# Reshaping a nanobody against an AMP-binding protein

The target is an AMP-binding protein from Bacillota, or possibly one domain of it: MVDIFEEQVRKNPNNIAVIYEKERLTYRELNEKANILAQKLRGMGIKPDDFVAIAAQKSLEMVIGILGVIKAGGAYVPIDPKYPQERILYILSDCKPKSFINI

The starting binder is a 118-residue nanobody: QVQLVESGGGLVQAGGSLRLSCAASRSDLNIVRMGWYRQAPGKQRELVADIYIGRPGDYADSVKGRFTIARDNAKNTAYLQMNSLKPEDTAVYYCNALSIYGSIKELWGQGTQVTVSS

Structure prediction before any mutation:
């Protein structure tokens, strides 16, 4: 997935990659934002296949978050903030993510 | 407002021990994870140890066998026992917590200095 995405960035950097409501990002913009997040995650010591929890509803930030985690080599754990607290507790205590991204 | 209060840092000779404490200002929070990060001068912040409620602690390779993390869930307090300290353990140590009370929030302490002299 990351390889296919990065090929599109090289070929079509100014094409629109994602649209959510009235906001949009080009392939270049999305790649740049995801790389910044990926660098931050690696700087915090994320190792390949580490879980990174993402608390987000649908948004451009969710897409950036997911792509950043994948670029860092991690595995994302989606957390809907509207889940009952017991369910959130179970998911987090079971997966034990190394990092948490709140969007 | 919830705050994390760190204590136990200081100056110690190599081979010595320190015990860090981190307490949340409220005991009625659902804190699912507590942990310790450290940042030495000129280096990026790194995870030292963390502990999820109901689970054993996890440790960075550099501290395994020397550091032990534990928590008192009734007090929302975490402890980091640091034994066999080395000069390379010198850093500011930051407490971190993940709370799920009301909303999912990440909390940070202000940091406590640990200095290990030879």
């Amino acid at each position: 997935m990351v390889d296919i995405f990065e090929e599109q960035v090289r070929k079509n950097p100014n094409n629109i990659a994602v649209i959510y409501e009235k906001e949009r990002l080009t392939y270049r913009e999305l790649n740049e934002k995801a790389n910044i997040l990926a660098q931050k995650l690696r700087g915090m010591g994320i190792k390949p296949d580490d879980f990174v929890a993402i608390a987000a509803q649908k948004s451009l930030e969710m897409v950036i978050g997911i792509l950043g985690v994948i670029k860092a080599g991690g595995a994302y754990v989606p957390i809907d903030p509207k889940y009952p607290q017991e369910r959130i507790l179970y998911i987090l205590s079971d997966c034990k993510p190394k990092s948490f991204i709140n969007i | 407002q919830v705050q994390l209060v760190e204590s136990g840092g200081g100056l110690v000779q190599a081979g010595g021990s320190l015990r860090l404490s981190c307490a949340a200002s409220r005991s009625d929070l659902n804190i699912v994870r507590m942990g310790w990060y450290r940042q030495a001068p000129g280096k990026q912040r790194e995870l030292v140890a963390d502990i999820y409620i109901g689970r054993p602690g996890d440790y960075a390779d550099s501290v395994k066998g020397r550091f032990t993390i534990a928590r008192d869930n009734a007090k929302n307090t975490a402890y980091l026992q640091m034994n066999s300290l080395k000069p390379e353990d010198t850093a500011v140590y930051y407490c971190n917590a993940l709370s799920i009370y009301g909303s999912i929030k990440e909390l940070w302490g202000q940091g406590t200095q640990v200095t290990v002299s030879s």

The site spans a target helix carrying hydrophobic Ile88, Leu89 and Leu92, a loop containing Lys96, Pro97 and Lys98, and a strand bearing Phe100 and Asn102. The nanobody meets it with all three binding loops: CDR1 on the helix, CDR2 around the helix end and lysine loop, and CDR3 across helix and strand. Numbering runs sequentially along each chain, without an antibody scheme.

Every structure and binding outcome here is a prediction from a modelled interface, not a measurement. Each variant is built from the running best, initially the starting design, and compared with it.

1. What do p.Tyr52Phe and p.Lys105Gln do to affinity for the target? Prediction: they reduce it sharply. Binder Tyr52 lies against target Leu92, Ser93, Lys96 and Pro97 and hydrogen-bonds to the Pro97 backbone, while binder Lys105 has no stable contact. Phenylalanine lacks the hydroxyl for that bond, but the variant has no reliable bound structure, so the cause stays open. Neither replacement is kept.

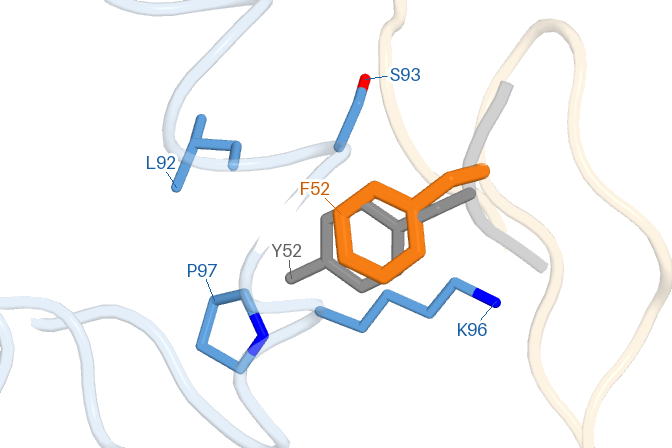
Binder p.Tyr52Phe, with the old side chain gray and the new one orange, beside target Leu92, Ser93, Lys96 and Pro97 in blue. Dashes in these pictures mark polar contacts in a single prediction; the description keeps to bonds found in a majority of the models.

2. True or false: with p.Ile100Leu and p.Ile104Leu, the nanobody binds less well than the running best? Prediction: false, it binds about as well. In CDR3, Leu100 still covers target Ile88 and Leu89 but loses a backbone hydrogen bond to target Gln85. Binder Leu104 keeps its backbone bond to target Asn102 while losing target Ile88 and Phe100. A new contact between binder Leu47 and target Lys98 may partly compensate. The starting design stays.

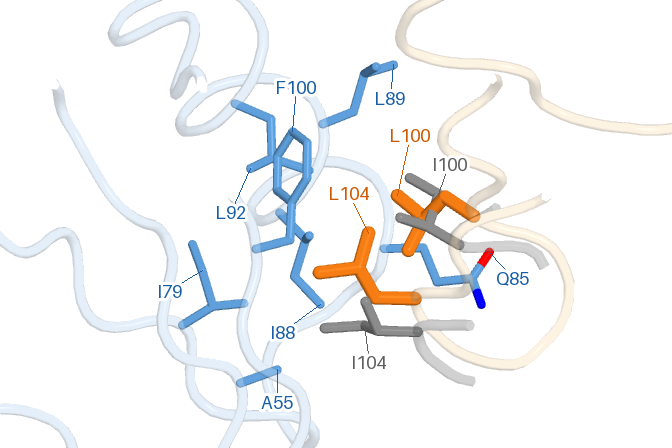
Binder p.Ile100Leu and p.Ile104Leu, with target Gln85, Ile88, Leu89 and Phe100.

3. Do p.Asp50Arg and p.Pro56Ser compromise binding? Prediction: yes, severely. In CDR2, Asp50 forms a salt bridge with target Lys98, while Pro56 has no lasting contact. The variant cannot be placed with confidence. Arginine would bring a positive charge toward a lysine, making repulsion plausible, though losing proline could also loosen the loop. Both are dropped.

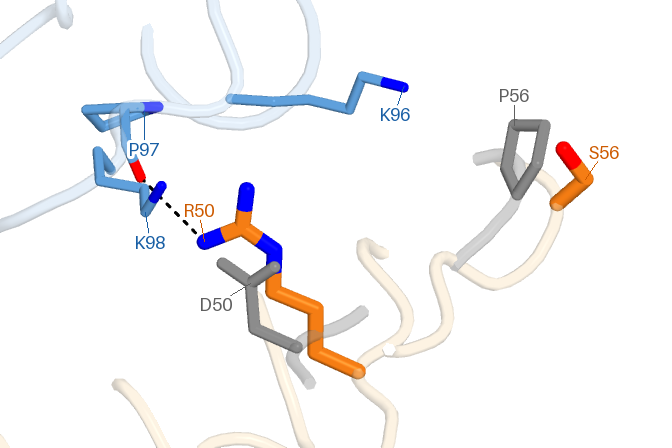
Binder p.Asp50Arg and p.Pro56Ser beside target Lys96, Pro97 and Lys98.

4. What is the binding outcome of p.Pro56Asn and p.Leu98Ser? Prediction: a large reduction. Binder Leu98, in CDR3, rests against target Phe100, and a small polar serine would probably leave that ring poorly covered. No convincing complex emerges, however, and the lost CDR2 proline may share the blame. The running best is unchanged.

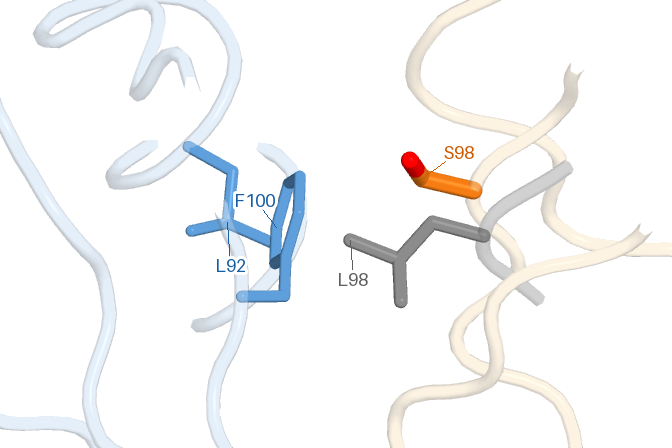
Binder p.Leu98Ser with target Leu92 and Phe100.

5. Do p.Leu98Trp and p.Tyr101Asp favour or disfavour binding? Prediction: they favour it. Where binder Leu98 reaches only target Phe100, tryptophan spreads across target Pro97, Lys98, Ser99 and Phe100. Binder position 101 only grazes target Gln85 before and after, so the broad indole ring is the likelier contributor. Among other shifts, binder Glu106 gains contact with target Phe100, and binder Ile100 loses its backbone bond to target Gln85. Both replacements are carried forward.

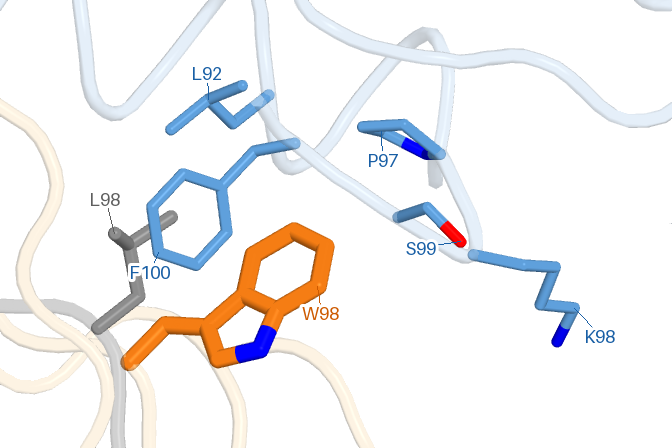
Binder p.Leu98Trp with target Leu92, Pro97, Lys98, Ser99 and Phe100.

6. What impact do p.Val32Glu and p.Arg33Asp have on binding strength? Prediction: it decreases greatly. In CDR1, Val32 sits on target Leu89 and Leu92, and neighbouring Arg33 brushes target Pro97 and Lys98. The variant has no dependable bound arrangement. Pressing a charged glutamate against two leucines is probably costly, although the charge reversal next door may matter too. Neither is kept.

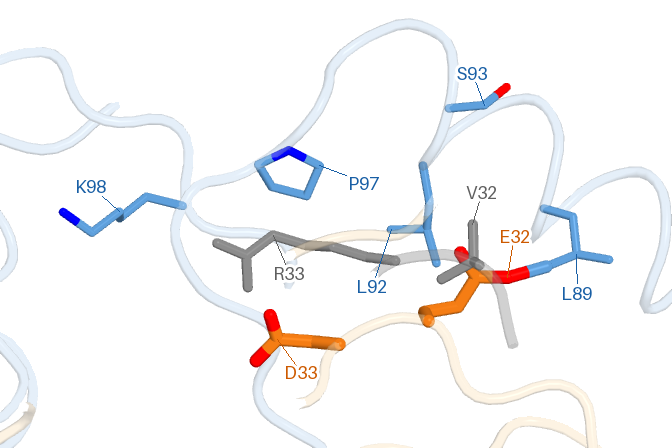
Binder p.Val32Glu and p.Arg33Asp with target Leu89, Leu92, Pro97 and Lys98.

7. What happens to affinity with p.Trp98Ile and p.Ile100Thr? Prediction: it falls. Binder Ile98 touches only target Phe100, giving up the tryptophan's wider footprint. Binder Thr100 gains hydrogen bonds to target Gln85 but lets go of target Leu89 and Leu92. The new polar bonds apparently fail to repay the packing lost at the two positions. The running best stands.

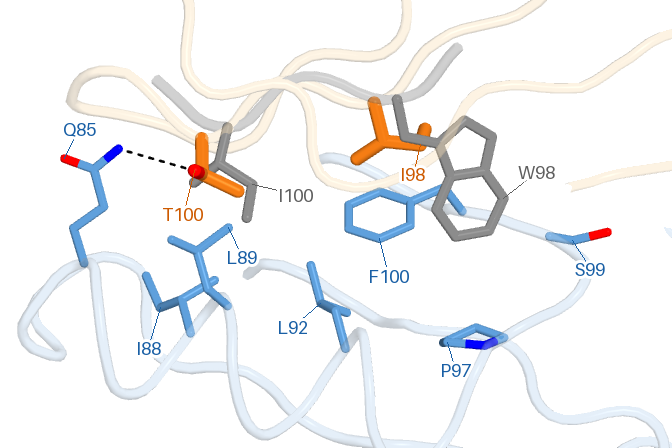
Binder p.Trp98Ile and p.Ile100Thr with target Gln85, Ile88, Leu89, Leu92 and Phe100.

8. Is it true that p.Pro56Glu and p.Ile104Ala weaken binding? Prediction: true, and by a wide margin. Binder Ile104 nestles against target Leu92 and Phe100, with its backbone bonded to target Asn102, whereas binder Pro56 only skims target Lys96. The variant yields no trustworthy placement. Alanine may be too short to fill the space between helix and strand. Both replacements are discarded.

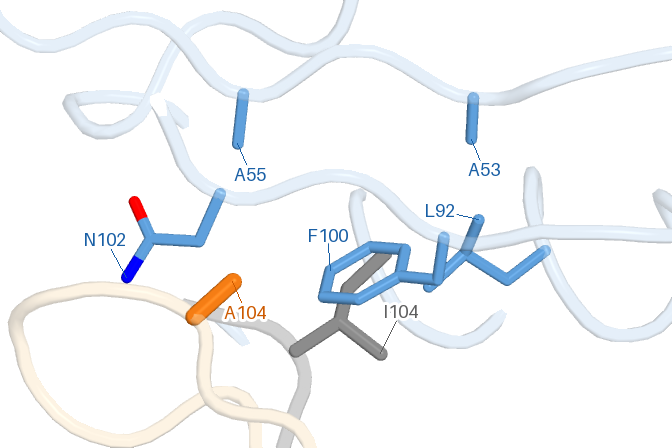
Binder p.Ile104Ala with target Ala53, Ala55, Leu92, Phe100 and Asn102.

9. Is binding compromised by p.Tyr52Val and p.Ile100Thr? Prediction: yes, heavily. Valine removes the binder ring that spans target Leu92, Ser93, Lys96 and Pro97, while threonine puts a polar group by the hydrophobic helix. No reliable complex results. Since variant 7 still docks with Thr100, suspicion falls more on the missing ring. Neither is retained.

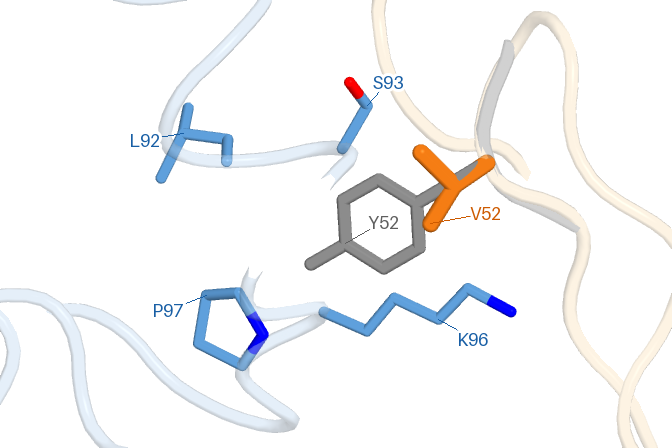
Binder p.Tyr52Val, overlaid on the earlier design's pose, with target Leu92, Ser93, Lys96 and Pro97.

10. How does binding turn out with p.Arg33Gln and p.Pro56Glu? Prediction: a reduction. Binder Gln33 loses arginine's faint touch on target Pro97 and Lys98, and binder Glu56 skims target Lys96 as proline does. These small differences do not explain the decline, and the pair is dropped. Still, a complex forms with Glu56, which points toward Ala104 as the larger problem in variant 8.

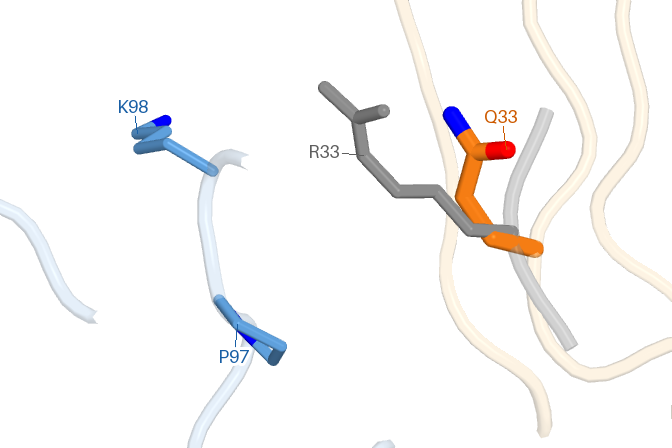
Binder p.Arg33Gln beside target Pro97 and Lys98.

11. Do p.Val32Ala and p.Tyr52Phe work for or against binding? Prediction: for it. Binder Ala32 keeps target Leu92 and releases target Leu89, which binder Asn30 picks up. Binder Phe52 retains the ring's packing without the hydrogen bond, and binder Asp50 loses its salt bridge to target Lys98. The contacts do not clearly explain a gain, though alanine may let CDR1 settle differently. The hydroxyl is evidently dispensable here, so its loss is a doubtful explanation for variant 1. Both replacements are kept.

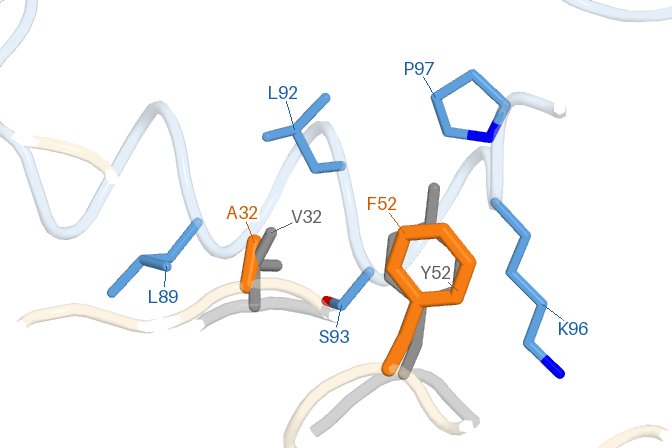
Binder p.Val32Ala and p.Tyr52Phe with target Leu89, Leu92, Ser93, Lys96 and Pro97.

12. True or false: with p.Ile100Phe and p.Glu106Tyr, binding falls short of the running best? Prediction: true, far short. Binder Phe100 keeps target Ile88 and trades target Gln85 and Leu92 for Leu89. Binder Tyr106 stays on target Phe100, bonds to its backbone and also reaches target Met44. The contacts leave so large a loss unexplained, although either new ring could be too bulky. Neither goes forward.

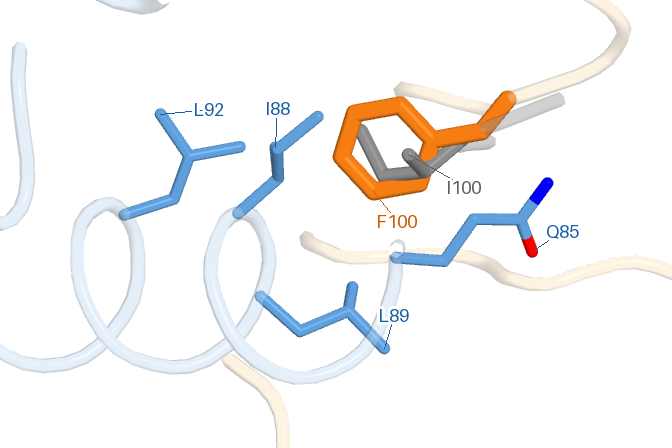
Binder p.Ile100Phe with target Gln85, Ile88, Leu89 and Leu92.

13. Do p.Ile100Leu and p.Ser103Tyr compromise binding? Prediction: no, they improve it. Binder Ser103 hardly reaches target Asn102, whereas tyrosine lies against target Ala55, Pro81 and Asn102. Binder Leu100 covers target Ile88 and Leu89, in place of isoleucine's Gln85, Ile88 and Leu92. Leu100 also appears in the neutral variant 2, so the surface added by tyrosine is the likelier source of the gain. Both join the running best.

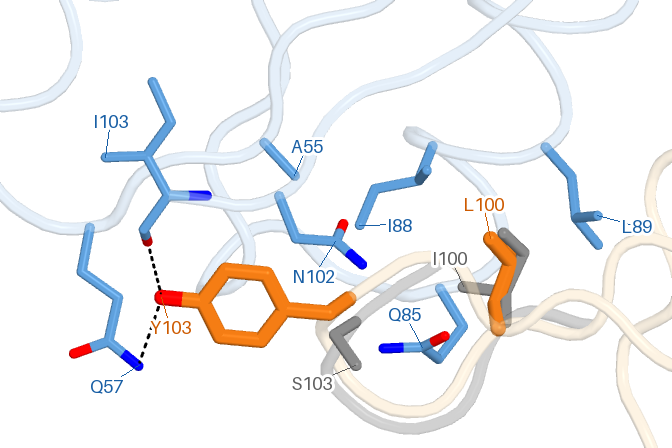
Binder p.Ile100Leu and p.Ser103Tyr with target Ala55, Ile88, Leu89 and Asn102.

14. What is the outcome for binding of p.Asp58Gly and p.Ile104Leu? Prediction: a reduction. Glycine removes the CDR2 salt bridge to target Lys96. Binder Leu104 keeps isoleucine's partners, but neighbouring Tyr103 slips off target Ala55 and Asn102. Either the lost charge pair or the shift in CDR3 could be responsible. The pair is set aside.

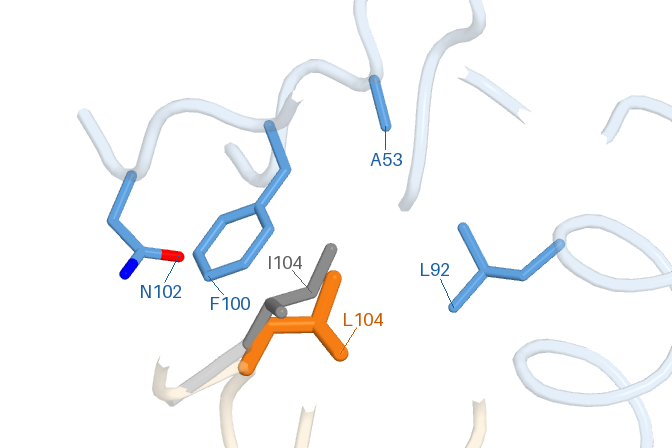
Binder p.Ile104Leu with target Ala53, Leu92, Phe100 and Asn102.

15. Is binding favoured or disfavoured by p.Phe52Tyr and p.Ile104Phe? Prediction: strongly disfavoured. Binder Tyr52 regains its bond to the target Pro97 backbone, and binder Phe104 adds target Ala55 and Ile79. Yet in CDR1, Asn30 loses target Leu89, and binder Ala32 loses target Leu92. The added bulk may tilt that loop away from the helix. Neither replacement is adopted.

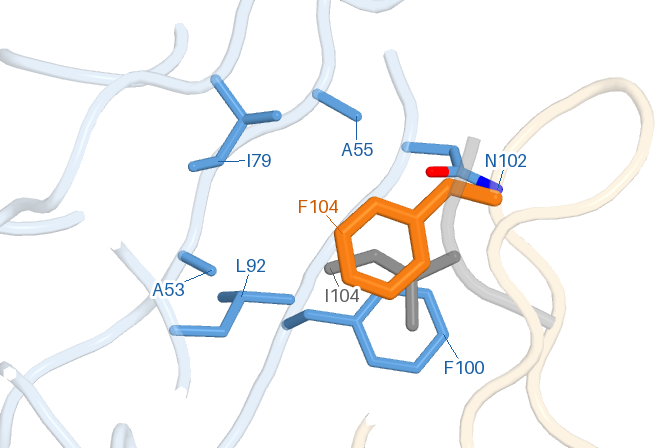
Binder p.Ile104Phe with target Ala55, Ile79, Leu92, Phe100 and Asn102.

16. How do p.Pro56Ala and p.Ile104Tyr affect binding strength? Prediction: it decreases. Binder position 56 remains at the fringe of target Lys96. Binder Tyr104 gains a hydrogen bond to the target Phe100 backbone but leaves target Leu92, while binder Tyr103 loses target Ala55 and binder Glu106 loses target Phe100. The larger, more polar side chain may unsettle its CDR3 neighbours. The running best holds.

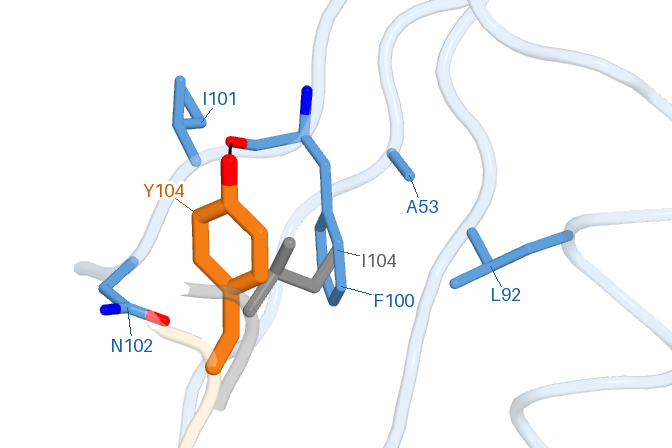
Binder p.Ile104Tyr with target Leu92, Phe100, Ile101 and Asn102.

17. What do p.Trp98Ile and p.Ile104Leu do to affinity? Prediction: they lower it greatly. Binder Ile98 again reaches only target Phe100. Binder Leu104 moves to target Ala55, abandoning target Leu92, Phe100 and the backbone bond to Asn102. Binder Arg33 and Phe52 now touch target Phe100, which suggests a rearrangement that cannot make up for two weakened CDR3 anchors. Both are dropped.

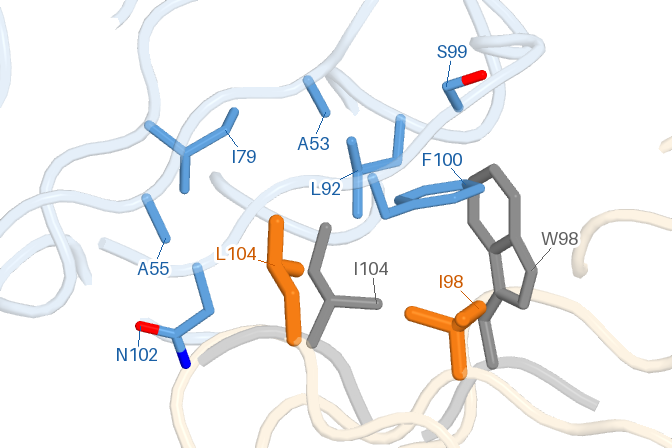
Binder p.Trp98Ile and p.Ile104Leu with target Ala55, Leu92, Ser99, Phe100 and Asn102.

18. Is it true that the nanobody binds less well with p.Ile53Leu and p.Asp101Gly? Prediction: no, it binds about as well. In CDR2, Leu53 turns a glancing touch on target Leu89 into firmer packing, while binder Gly101 grazes target Gln85 as aspartate does. Both positions seem peripheral, and the running best stays as it is.

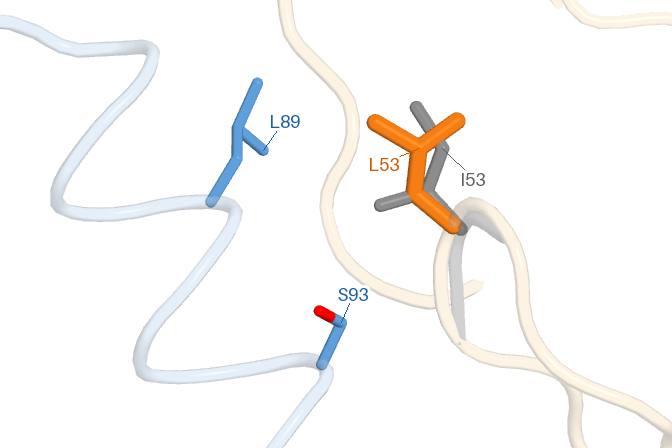
Binder p.Ile53Leu beside target Leu89 and Ser93.

The overall best is variant 13, which carries p.Val32Ala, p.Tyr52Phe, p.Leu98Trp, p.Ile100Leu, p.Tyr101Asp and p.Ser103Tyr. It is predicted to bind far better than the starting design, with moderate confidence in its modelled interface.

Its sequence is: QVQLVESGGGLVQAGGSLRLSCAASRSDLNIARMGWYRQAPGKQRELVADIFIGRPGDYADSVKGRFTIARDNAKNTAYLQMNSLKPEDTAVYYCNAWSLDGYIKELWGQGTQVTVSS

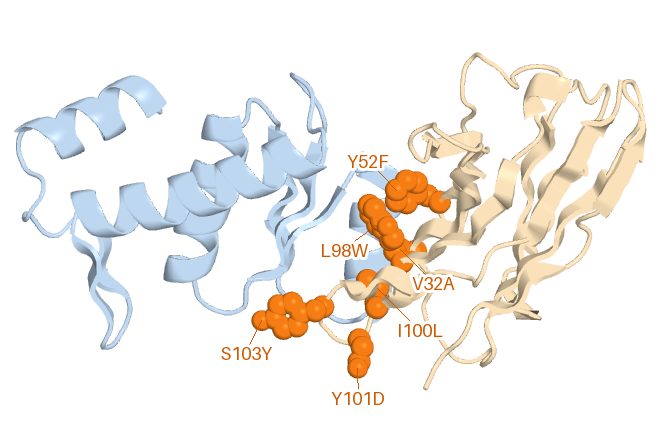
The whole final complex, with the target pale blue, the binder pale orange and side chains that differ from the start as orange spheres.

What does this target want from a binder? The predictions favour well-fitted hydrophobic cover across its helix and strand, though replacements come in pairs, so individual roles are inferred. Aromatic rings suit three binder positions: Phe52 over target Leu92, Ser93, Lys96 and Pro97; Trp98 along target Pro97 through Phe100; and Tyr103 against target Ala55, Pro81 and Asn102. Medium aliphatic side chains suit two others: leucine or isoleucine at binder position 100, on the helix, and isoleucine at 104, between target Leu92 and Phe100 with its backbone bonded to target Asn102. Binder position 32 fares best small and nonpolar. At the rim, the favoured design pairs binder Arg55 with target Asp94 and binder Asp58 with target Lys96.

The predictions disfavour designs that put acidic residues at binder positions 32 and 33, arginine at 50, threonine at 100, or a ring at 100 or 104. They also disfavour losing the rings at 52 and 98, or trimming 104 to alanine. Every variant lacking binder Pro56 fares worse, though its partner replacement may be responsible. Extra hydrogen bonds and contacts are no guarantee of better predicted binding, especially when they come at the cost of packing on the target's hydrophobic patch.